# Minibinder variants against toxin ParE1/3/4

An isoleucine on a β-strand of toxin ParE1/3/4 is the landmark of this site, with side chains from helices 3 and 4 of a 94-residue minibinder gathered around it. Nearby, the target presents more hydrophobic strand residues, an arginine and acidic loops.

Target sequence: MRTIRLTAAAEADIIEILEHSEREFGPAARERYDRLMRSALRDLAESPTRPGSAARRELGDDIRSWHLRLSRERAKVDGLAVRRPRHLLLYALIGDDVVGILRVLHDAMELHRHIDPAITFPPSD

Starting binder sequence: SFEERYRKLVDIFEELVKRFEKAPISEYDEIRKEAEAKARELGLSEEEVSYVRAYANLVRAFAVAEAQTGEKYDPESLLKFFKSLAEDYLKSQQ

Here is the predicted structure of the unmutated complex.
Amino acid sequence: MRTIRLTAAAEADIIEILEHSEREFGPAARERYDRLMRSALRDLAESPTRPGSAARRELGDDIRSWHLRLSRERAKVDGLAVRRPRHLLLYALIGDDVVGILRVLHDAMELHRHIDPAITFPPSD
Amino acid sequence: SFEERYRKLVDIFEELVKRFEKAPISEYDEIRKEAEAKARELGLSEEEVSYVRAYANLVRAFAVAEAQTGEKYDPESLLKFFKSLAEDYLKSQQ
């Protein structure tokens, strides 16, 4: 079982998603989404390359994504589940023991498989 | 020693930040390979080299995400994250 570590960016993503869910749909919706995220993190800690995990080699070796919908049934409590999860975890396998959660992204923001060679990081000008 | 190995890793991470800031993404693979080679030259283990590789790959992932979404990447927070990972790993080896 690997240790889950979240980047500051991933923590900020989660906070923003949960705050948005609470604002738009109330505290019960926030709690269901929080459970879904916790279940997904547990799924990746148990098996970070489990069926449904996608390799994202265009971003780098050992970078993978996991759509939250794939944890939906395991996160269900009393028949209550997030109906249409819209987010994915972008994560990395780091050494033998760590899963680093990089970002939590809306699925409309799918990263392209081909990277523009002219991209520089971070842009200064 | 723990302090010596930690300092070697962090020096490499900090140099990677500087090199990536000025380089096109087409050069990232060569920069990464040079950093891995430097880590081996300094006597770091293959596991410690894997932390260097993972850091370079994460910087690429954030650069791609920033270019596609417009969301600002904070290189200091990613560096802090990897310093914390390196510290925890090296402590576990004591």

Every structure here, and every gain, loss or lack of change in binding, is a computational estimate rather than a measurement.

In the starting model, binder residues Tyr51, Ala54, Phe82 and Leu85 surround that isoleucine, Ile94. Helix 4 runs past target Arg5, and helix 3 reaches the target loops around Gly60 and Asp96. Each variant makes one swap in the working design, meaning the best binder so far.

## Helix 4 and the target strands

Variant F81K has far lower predicted affinity for the target than the working design. Binder Phe81, on helix 4, lies against target Arg5, Leu6 and Thr7, whereas the lysine variant cannot be placed reliably on the target. The swap probably costs twice, removing a broad ring from the strand and bringing a positive charge near Arg5.

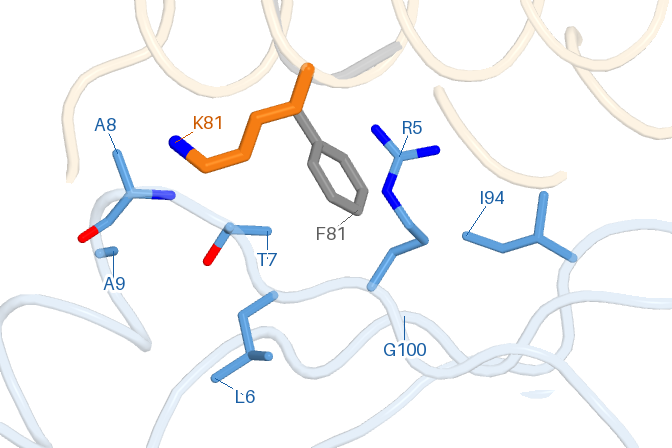
F81K laid onto the earlier design's pose, with the old side chain in gray, the new one in orange, and target residues including Arg5, Leu6 and Thr7 in blue. Dashes in these pictures mark polar contacts in a single prediction; the text counts only contacts that most of the models share.

When the binder is modified by L85W, its computed affinity falls sharply. Binder Leu85 sits one turn along helix 4 from Phe81, nestled among target Arg5, Ile94 and Val98. With tryptophan there, no dependable bound arrangement emerges. The indole is largely hydrophobic, but it is likely too bulky for the space that leucine fills.

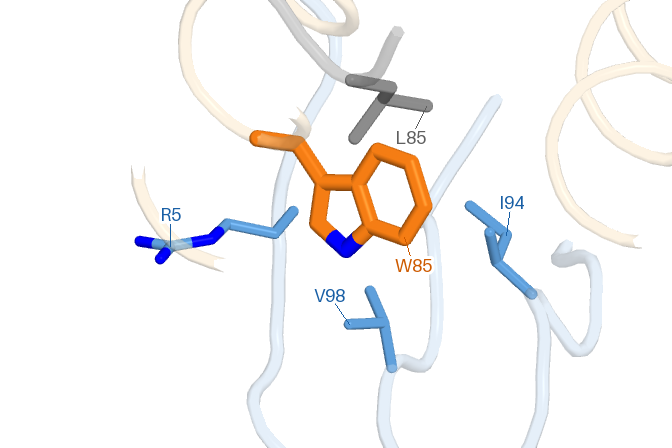
L85W beside target Arg5, Ile94 and Val98.

Set against the working design, the L85F variant is predicted to bind far more weakly. Leucine's fit against target Arg5, Ile94 and Val98 again gives way to an uncertain complex. Phenylalanine is smaller than tryptophan, so the result suggests that even a modest rigid ring is a poor substitute for a branched aliphatic chain here.

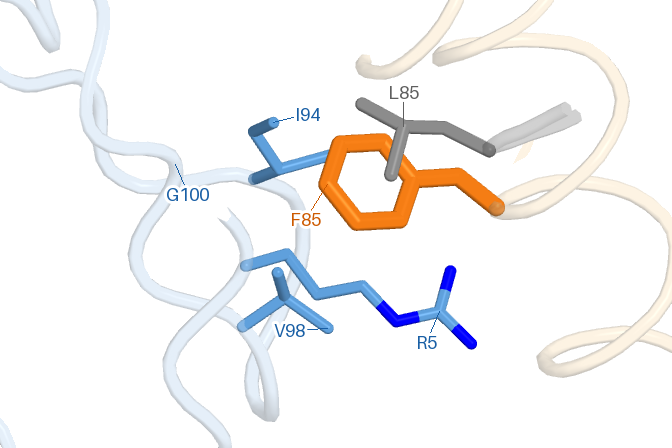
L85F with target Arg5, Ile94, Val98 and Gly100.

## Helices 1 and 2, outside the contact face

With Y28M in place, the binder is expected to engage the target about as well as the working design does. Position 28 is on binder helix 2, and neither the aromatic tyrosine nor the flexible methionine keeps a lasting contact with the target. Tyr28 stays.

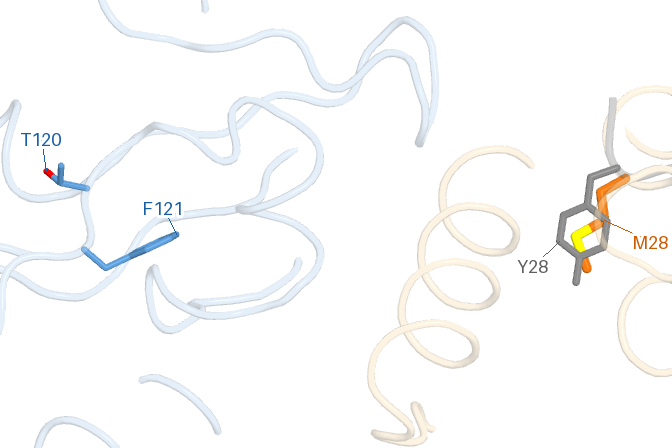
Y28M with target Thr120 and Phe121.

The E21V swap is roughly neutral for predicted binding. It removes a negative charge from binder helix 1, where neither glutamate nor valine holds on to the target. The binder settles a little differently in the model, with no evident benefit, and the swap is not kept.

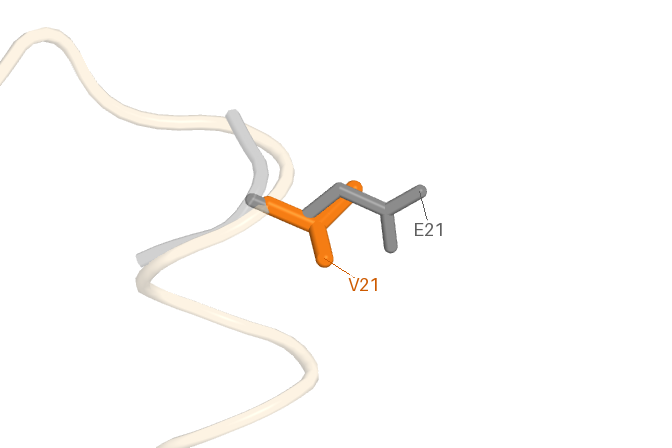
E21V with the old binder laid onto the new pose and no target residue near enough to draw.

## Along helix 4, and out to helix 1

The thing to know about S84R is that it leaves the modelled strength of the interaction about where it was. Binder Ser84, on helix 4, hydrogen-bonds to target Arg5. Arginine gives up that bond and puts two positive charges close together, and the binder shifts. That movement, or the flexibility of the long side chain, may soften the repulsion. The working design keeps serine.

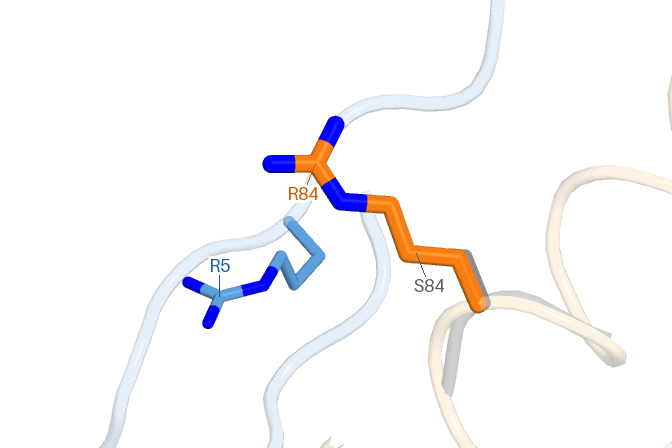
S84R next to target Arg5.

Variant L85A has lower predicted affinity than the working design. Alanine still touches target Arg5 but no longer reaches Ile94 or Val98. The binder repositions, so that its Phe81 meets target Ile94 and its Tyr51 hydrogen-bonds to target Asp97. These additions apparently do not make up for the hydrophobic packing lost with the leucine.

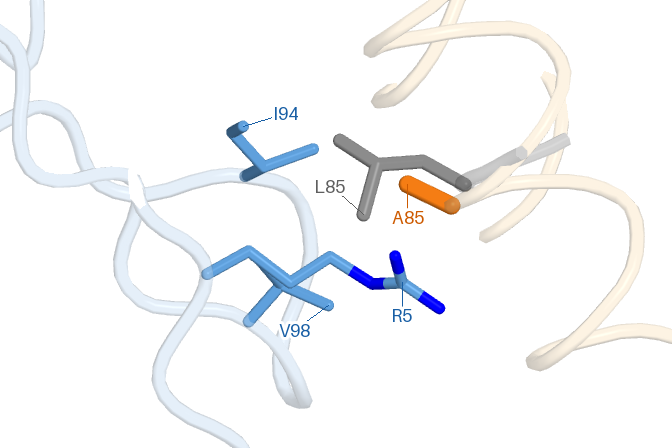
L85A with target Arg5, Ile94 and Val98.

When the binder takes E21F, its computed affinity holds steady. Like the glutamate it replaces, the phenylalanine on helix 1 finds no consistent partner on the target. The binder shifts, and its Tyr51 again forms a hydrogen bond to target Asp97. That bond brings no visible advantage, and Glu21 remains.

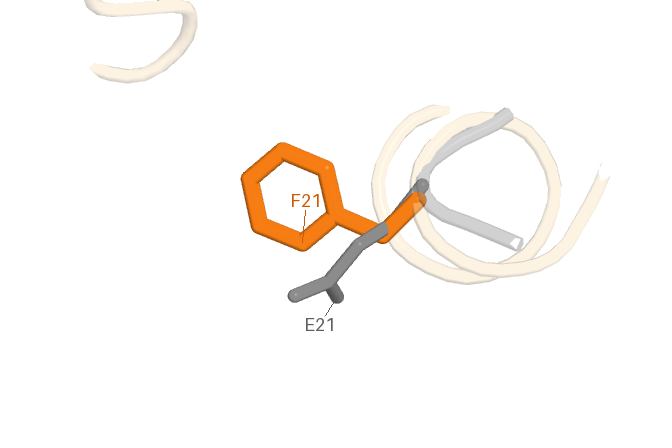
E21F with the old binder laid onto the new pose and no target residue within drawing range.

Compared with the working design, the S77W variant is about equal in predicted binding. Binder Ser77, on helix 4, only grazes target Ala8, while tryptophan rests against target Thr7 and Ala9. The binder moves, and the bond from its Tyr51 to target Asp97 appears here too. Extra contact need not mean a better design, and this swap is not carried forward.

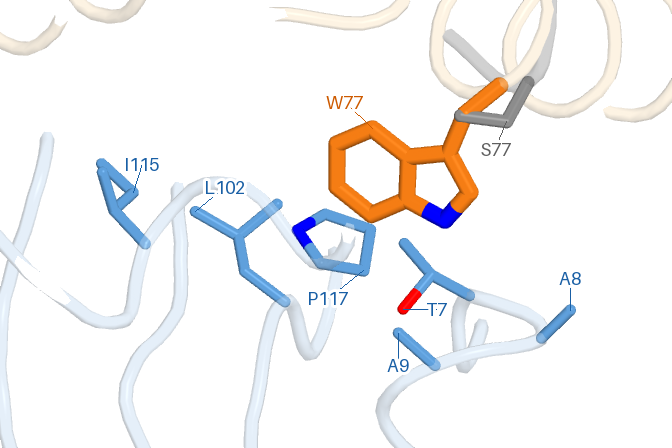
S77W with the old binder laid onto the new pose, showing target residues including Thr7, Ala8 and Ala9.

## Helix 3 by the Leu59 loop, and helix 4 by Ile94

With A61V in place, the binder is predicted to engage the target better than the working design does. Position 61 is on binder helix 3, and both alanine and valine make only glancing contact with target Leu59. Valine's extra methyl groups may fill space beside that leucine, although the contacts do not explain the gain. A61V becomes part of the working design.

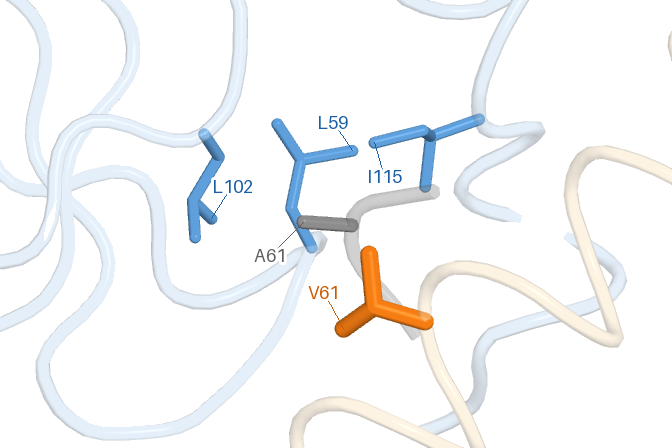
A61V with target Leu59, Leu102 and Ile115.

The L85D swap badly hurts predicted binding. In the updated working design, binder Leu85 rests on target Arg5 and Ile94, but the aspartate variant has no well-defined position on the target. A carboxylate could in principle pair with Arg5. Any such benefit is probably outweighed by the cost of stripping water from a charge beside Ile94.

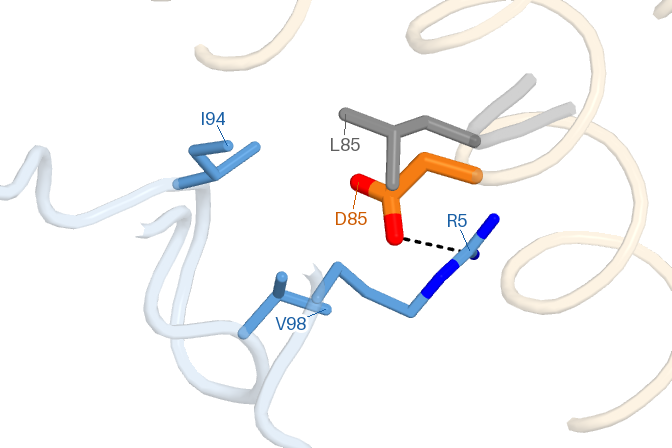
L85D beside target Arg5, Ile94 and Val98.

The main point about R60E is that it greatly weakens the modelled interaction. Binder Arg60, on helix 3, has no persistent target contact in the working design, yet the glutamate variant yields no trustworthy complex. Direct contacts do not account for this. One possibility is charge repulsion, because this stretch of helix faces the target loop carrying Glu58, Asp61 and Asp62.

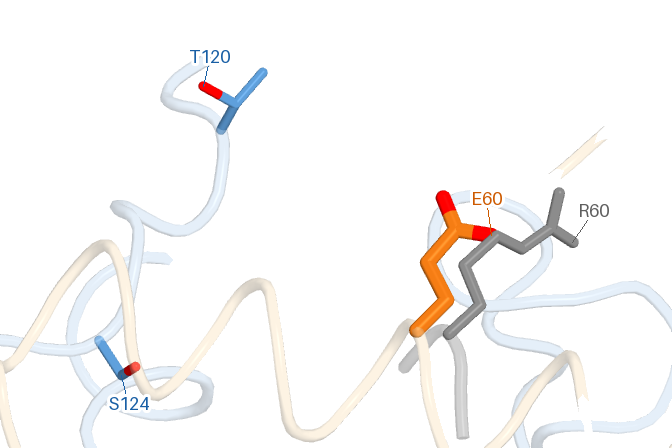
R60E with target Thr120 and Ser124.

Variant L85R has much lower predicted affinity than the working design. Binder Leu85 fits against target Arg5 and Ile94, whereas arginine leaves the binding geometry unresolved. A long, positively charged side chain plausibly suits neither neighbour, since it would repel Arg5 and put a water-seeking group against Ile94.

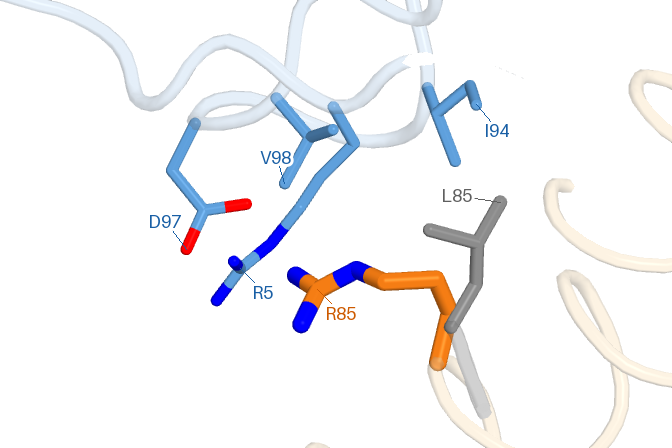
L85R with target Arg5, Ile94, Asp97 and Val98.

## Helix 2 and the cluster around Ile94

With the binder modified by D29N, its expected affinity is essentially unchanged. The swap removes a negative charge from binder helix 2 while preserving the side chain's shape. Neither residue stays in touch with the target, and although the binder's placement shifts, the working design keeps Asp29.

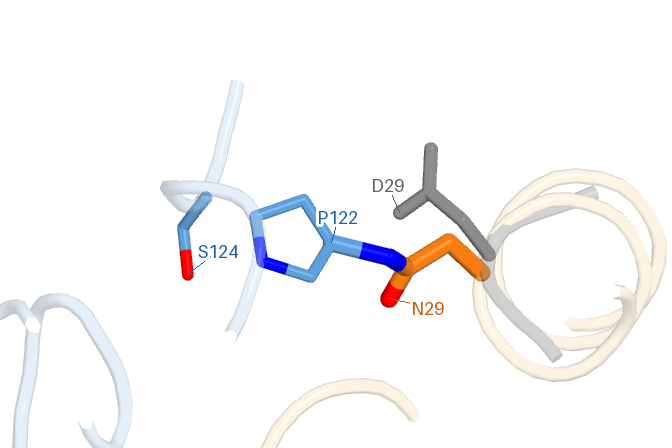
D29N with target Pro122 and Ser124.

Set against the working design, the Y51Q variant is far inferior in predicted binding. Binder Tyr51 leans on target Ile94 from helix 3, and with glutamine the binder finds no convincing seat. A flexible polar amide probably cannot cover the isoleucine as the broad aromatic ring does.

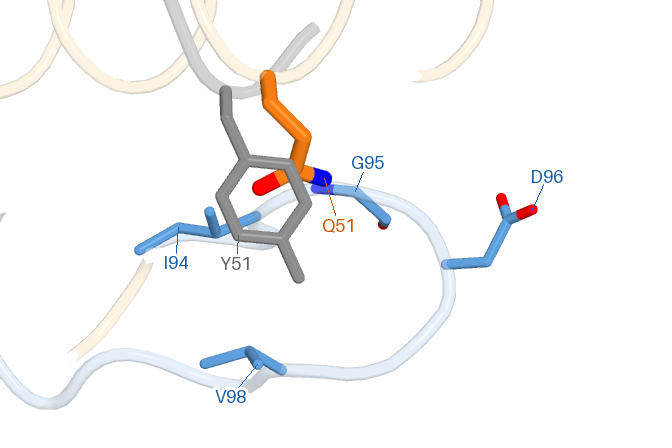
Y51Q laid onto the earlier design's pose, with target Ile94, Gly95, Asp96 and Val98.

With L85Q in place, the binder is predicted to engage the target far less well than the working design does. Leucine lies against target Arg5 and Ile94, while glutamine gives no reliable model of the complex. Glutamine is uncharged and close to leucine in size, so charge and bulk cannot be the whole story. Taken together, the swaps at binder position 85 suggest a need for a nonpolar side chain of leucine's size and shape.

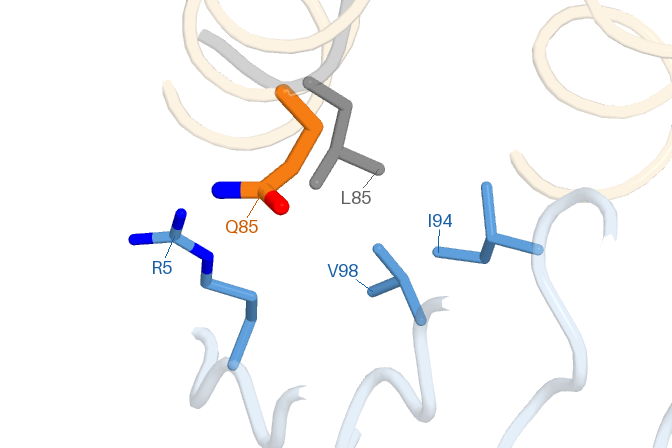
L85Q among target Arg5, Ile94 and Val98.

## Helix 3 across the strands and the Asp62 loop

The A65L swap greatly helps predicted binding. Binder Ala65, on helix 3, makes no stable contact, but the longer leucine reaches target Leu90 and Leu111. Other contacts form as well: binder Ile25 meets target Pro117, binder Phe62 meets target Thr7, and binder Arg60 hydrogen-bonds to the backbone of target Leu59. Leucine likely covers a hydrophobic patch that alanine leaves open and helps seat the rest of the helix. A65L joins A61V in the working design.

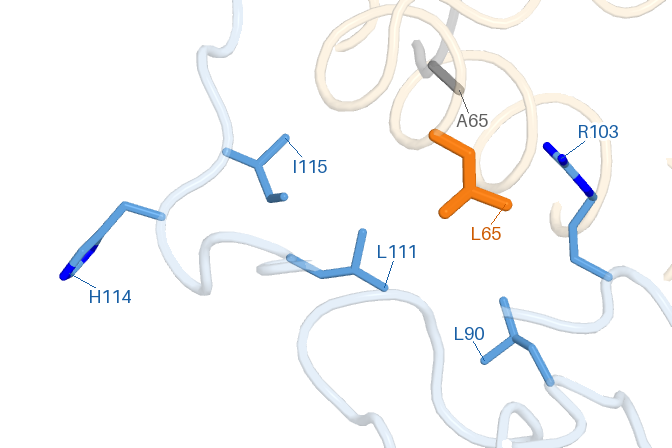
A65L with target residues including Leu90, Arg103 and Leu111.

The thing to know about L58S is that it strengthens the predicted interaction. Binder Leu58, on helix 3, contacts target Ala92 and Leu102, and serine retains only Leu102. Nearby, binder Ser50 gains a hydrogen bond to the backbone of target Gly95, the backbone of binder Ala54 bonds to target Asp62, and binder Asn57 comes against target Gly60. Meanwhile, binder Pro24, Ile25 and Val59 let go of Ala118, Pro117 and Phe121, respectively, near the target's C-terminus.

The smaller side chain may let helix 3 settle closer to the target loops, which could outweigh the packing it gives up. L58S is carried forward.

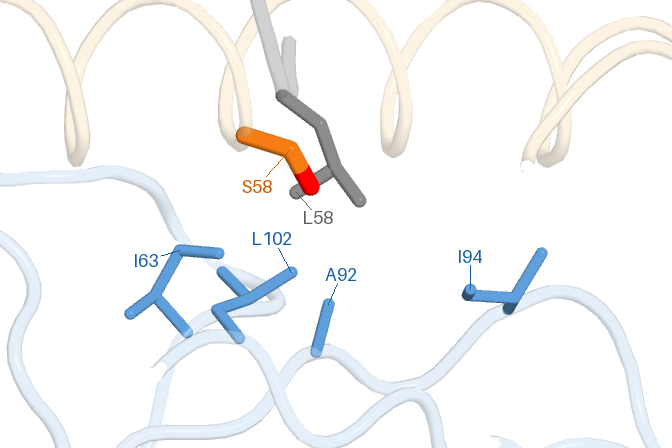
L58S with target Ile63, Ala92, Ile94 and Leu102.

Variant N57Q has a predicted affinity similar to that of the working design. Binder Asn57, on helix 3, lies against target Gly60, Asp62 and Ile63 and hydrogen-bonds to Asp62. Glutamine keeps all of this and adds a bond to the Asp62 backbone. However, the bonds from the binder's Ala54 backbone to target Asp62, and from binder Arg60 to the target's Glu58 backbone, are lost. The changes seem to cancel, and Asn57 stays.

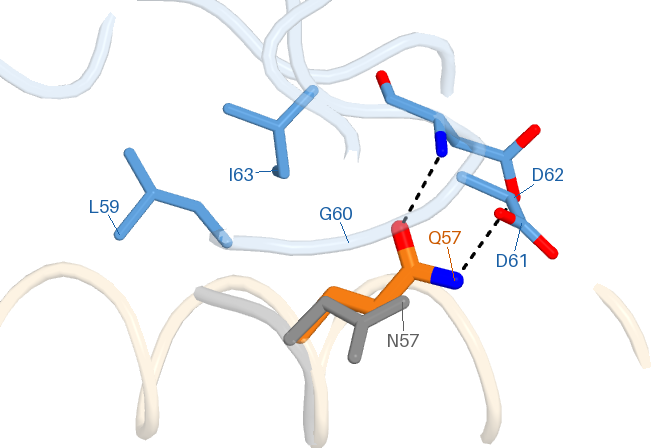
N57Q beside the target stretch from Leu59 to Ile63.

## The interface as a whole

The best design of the series is L58S/A61V/A65L, which is predicted to bind far better than the starting binder and has a confidently modelled interface.

Final binder sequence: SFEERYRKLVDIFEELVKRFEKAPISEYDEIRKEAEAKARELGLSEEEVSYVRAYANSVRVFAVLEAQTGEKYDPESLLKFFKSLAEDYLKSQQ

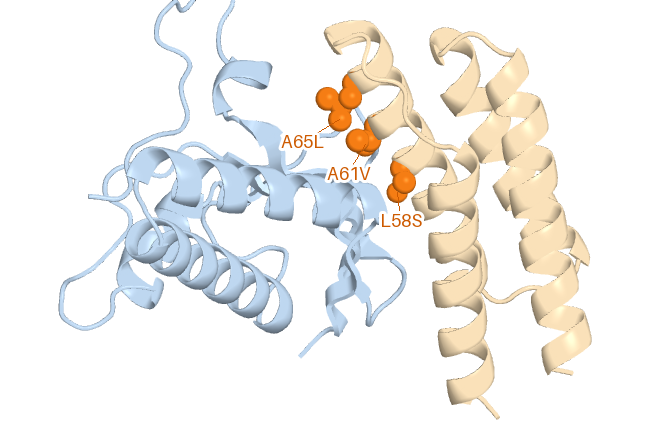
The whole final complex, with the target in pale blue, the binder in pale orange and the side chains of L58S/A61V/A65L as orange spheres.

Some contacts differ from those seen when each swap first appears. Binder Val61 now sits among target Leu59, Ile63, Leu90 and Leu102, and binder Leu65 rests on target Leu105. Salt bridges join binder Glu71 to target Arg103 and binder Asp88 to target Arg5, though no variant tests them.

The predictions favor a closely fitted hydrophobic cluster over target Ile94 and the Arg5 strand, with aromatic rings at binder positions 51 and 81 and leucine at 85. Along binder helix 3, they favor valine at 61 and leucine at 65 over alanine, but a small serine over leucine at 58, at least with the other two swaps present. They also favor keeping binder Arg60 opposite the target's acidic loop.

The swaps to avoid, by the same predictions, are aromatic, charged, polar or very small side chains at binder position 85, lysine at 81, glutamine at 51 and glutamate at 60. Those tried at binder positions 21, 28, 29, 57, 77 and 84 make little computed difference, even when they add contacts.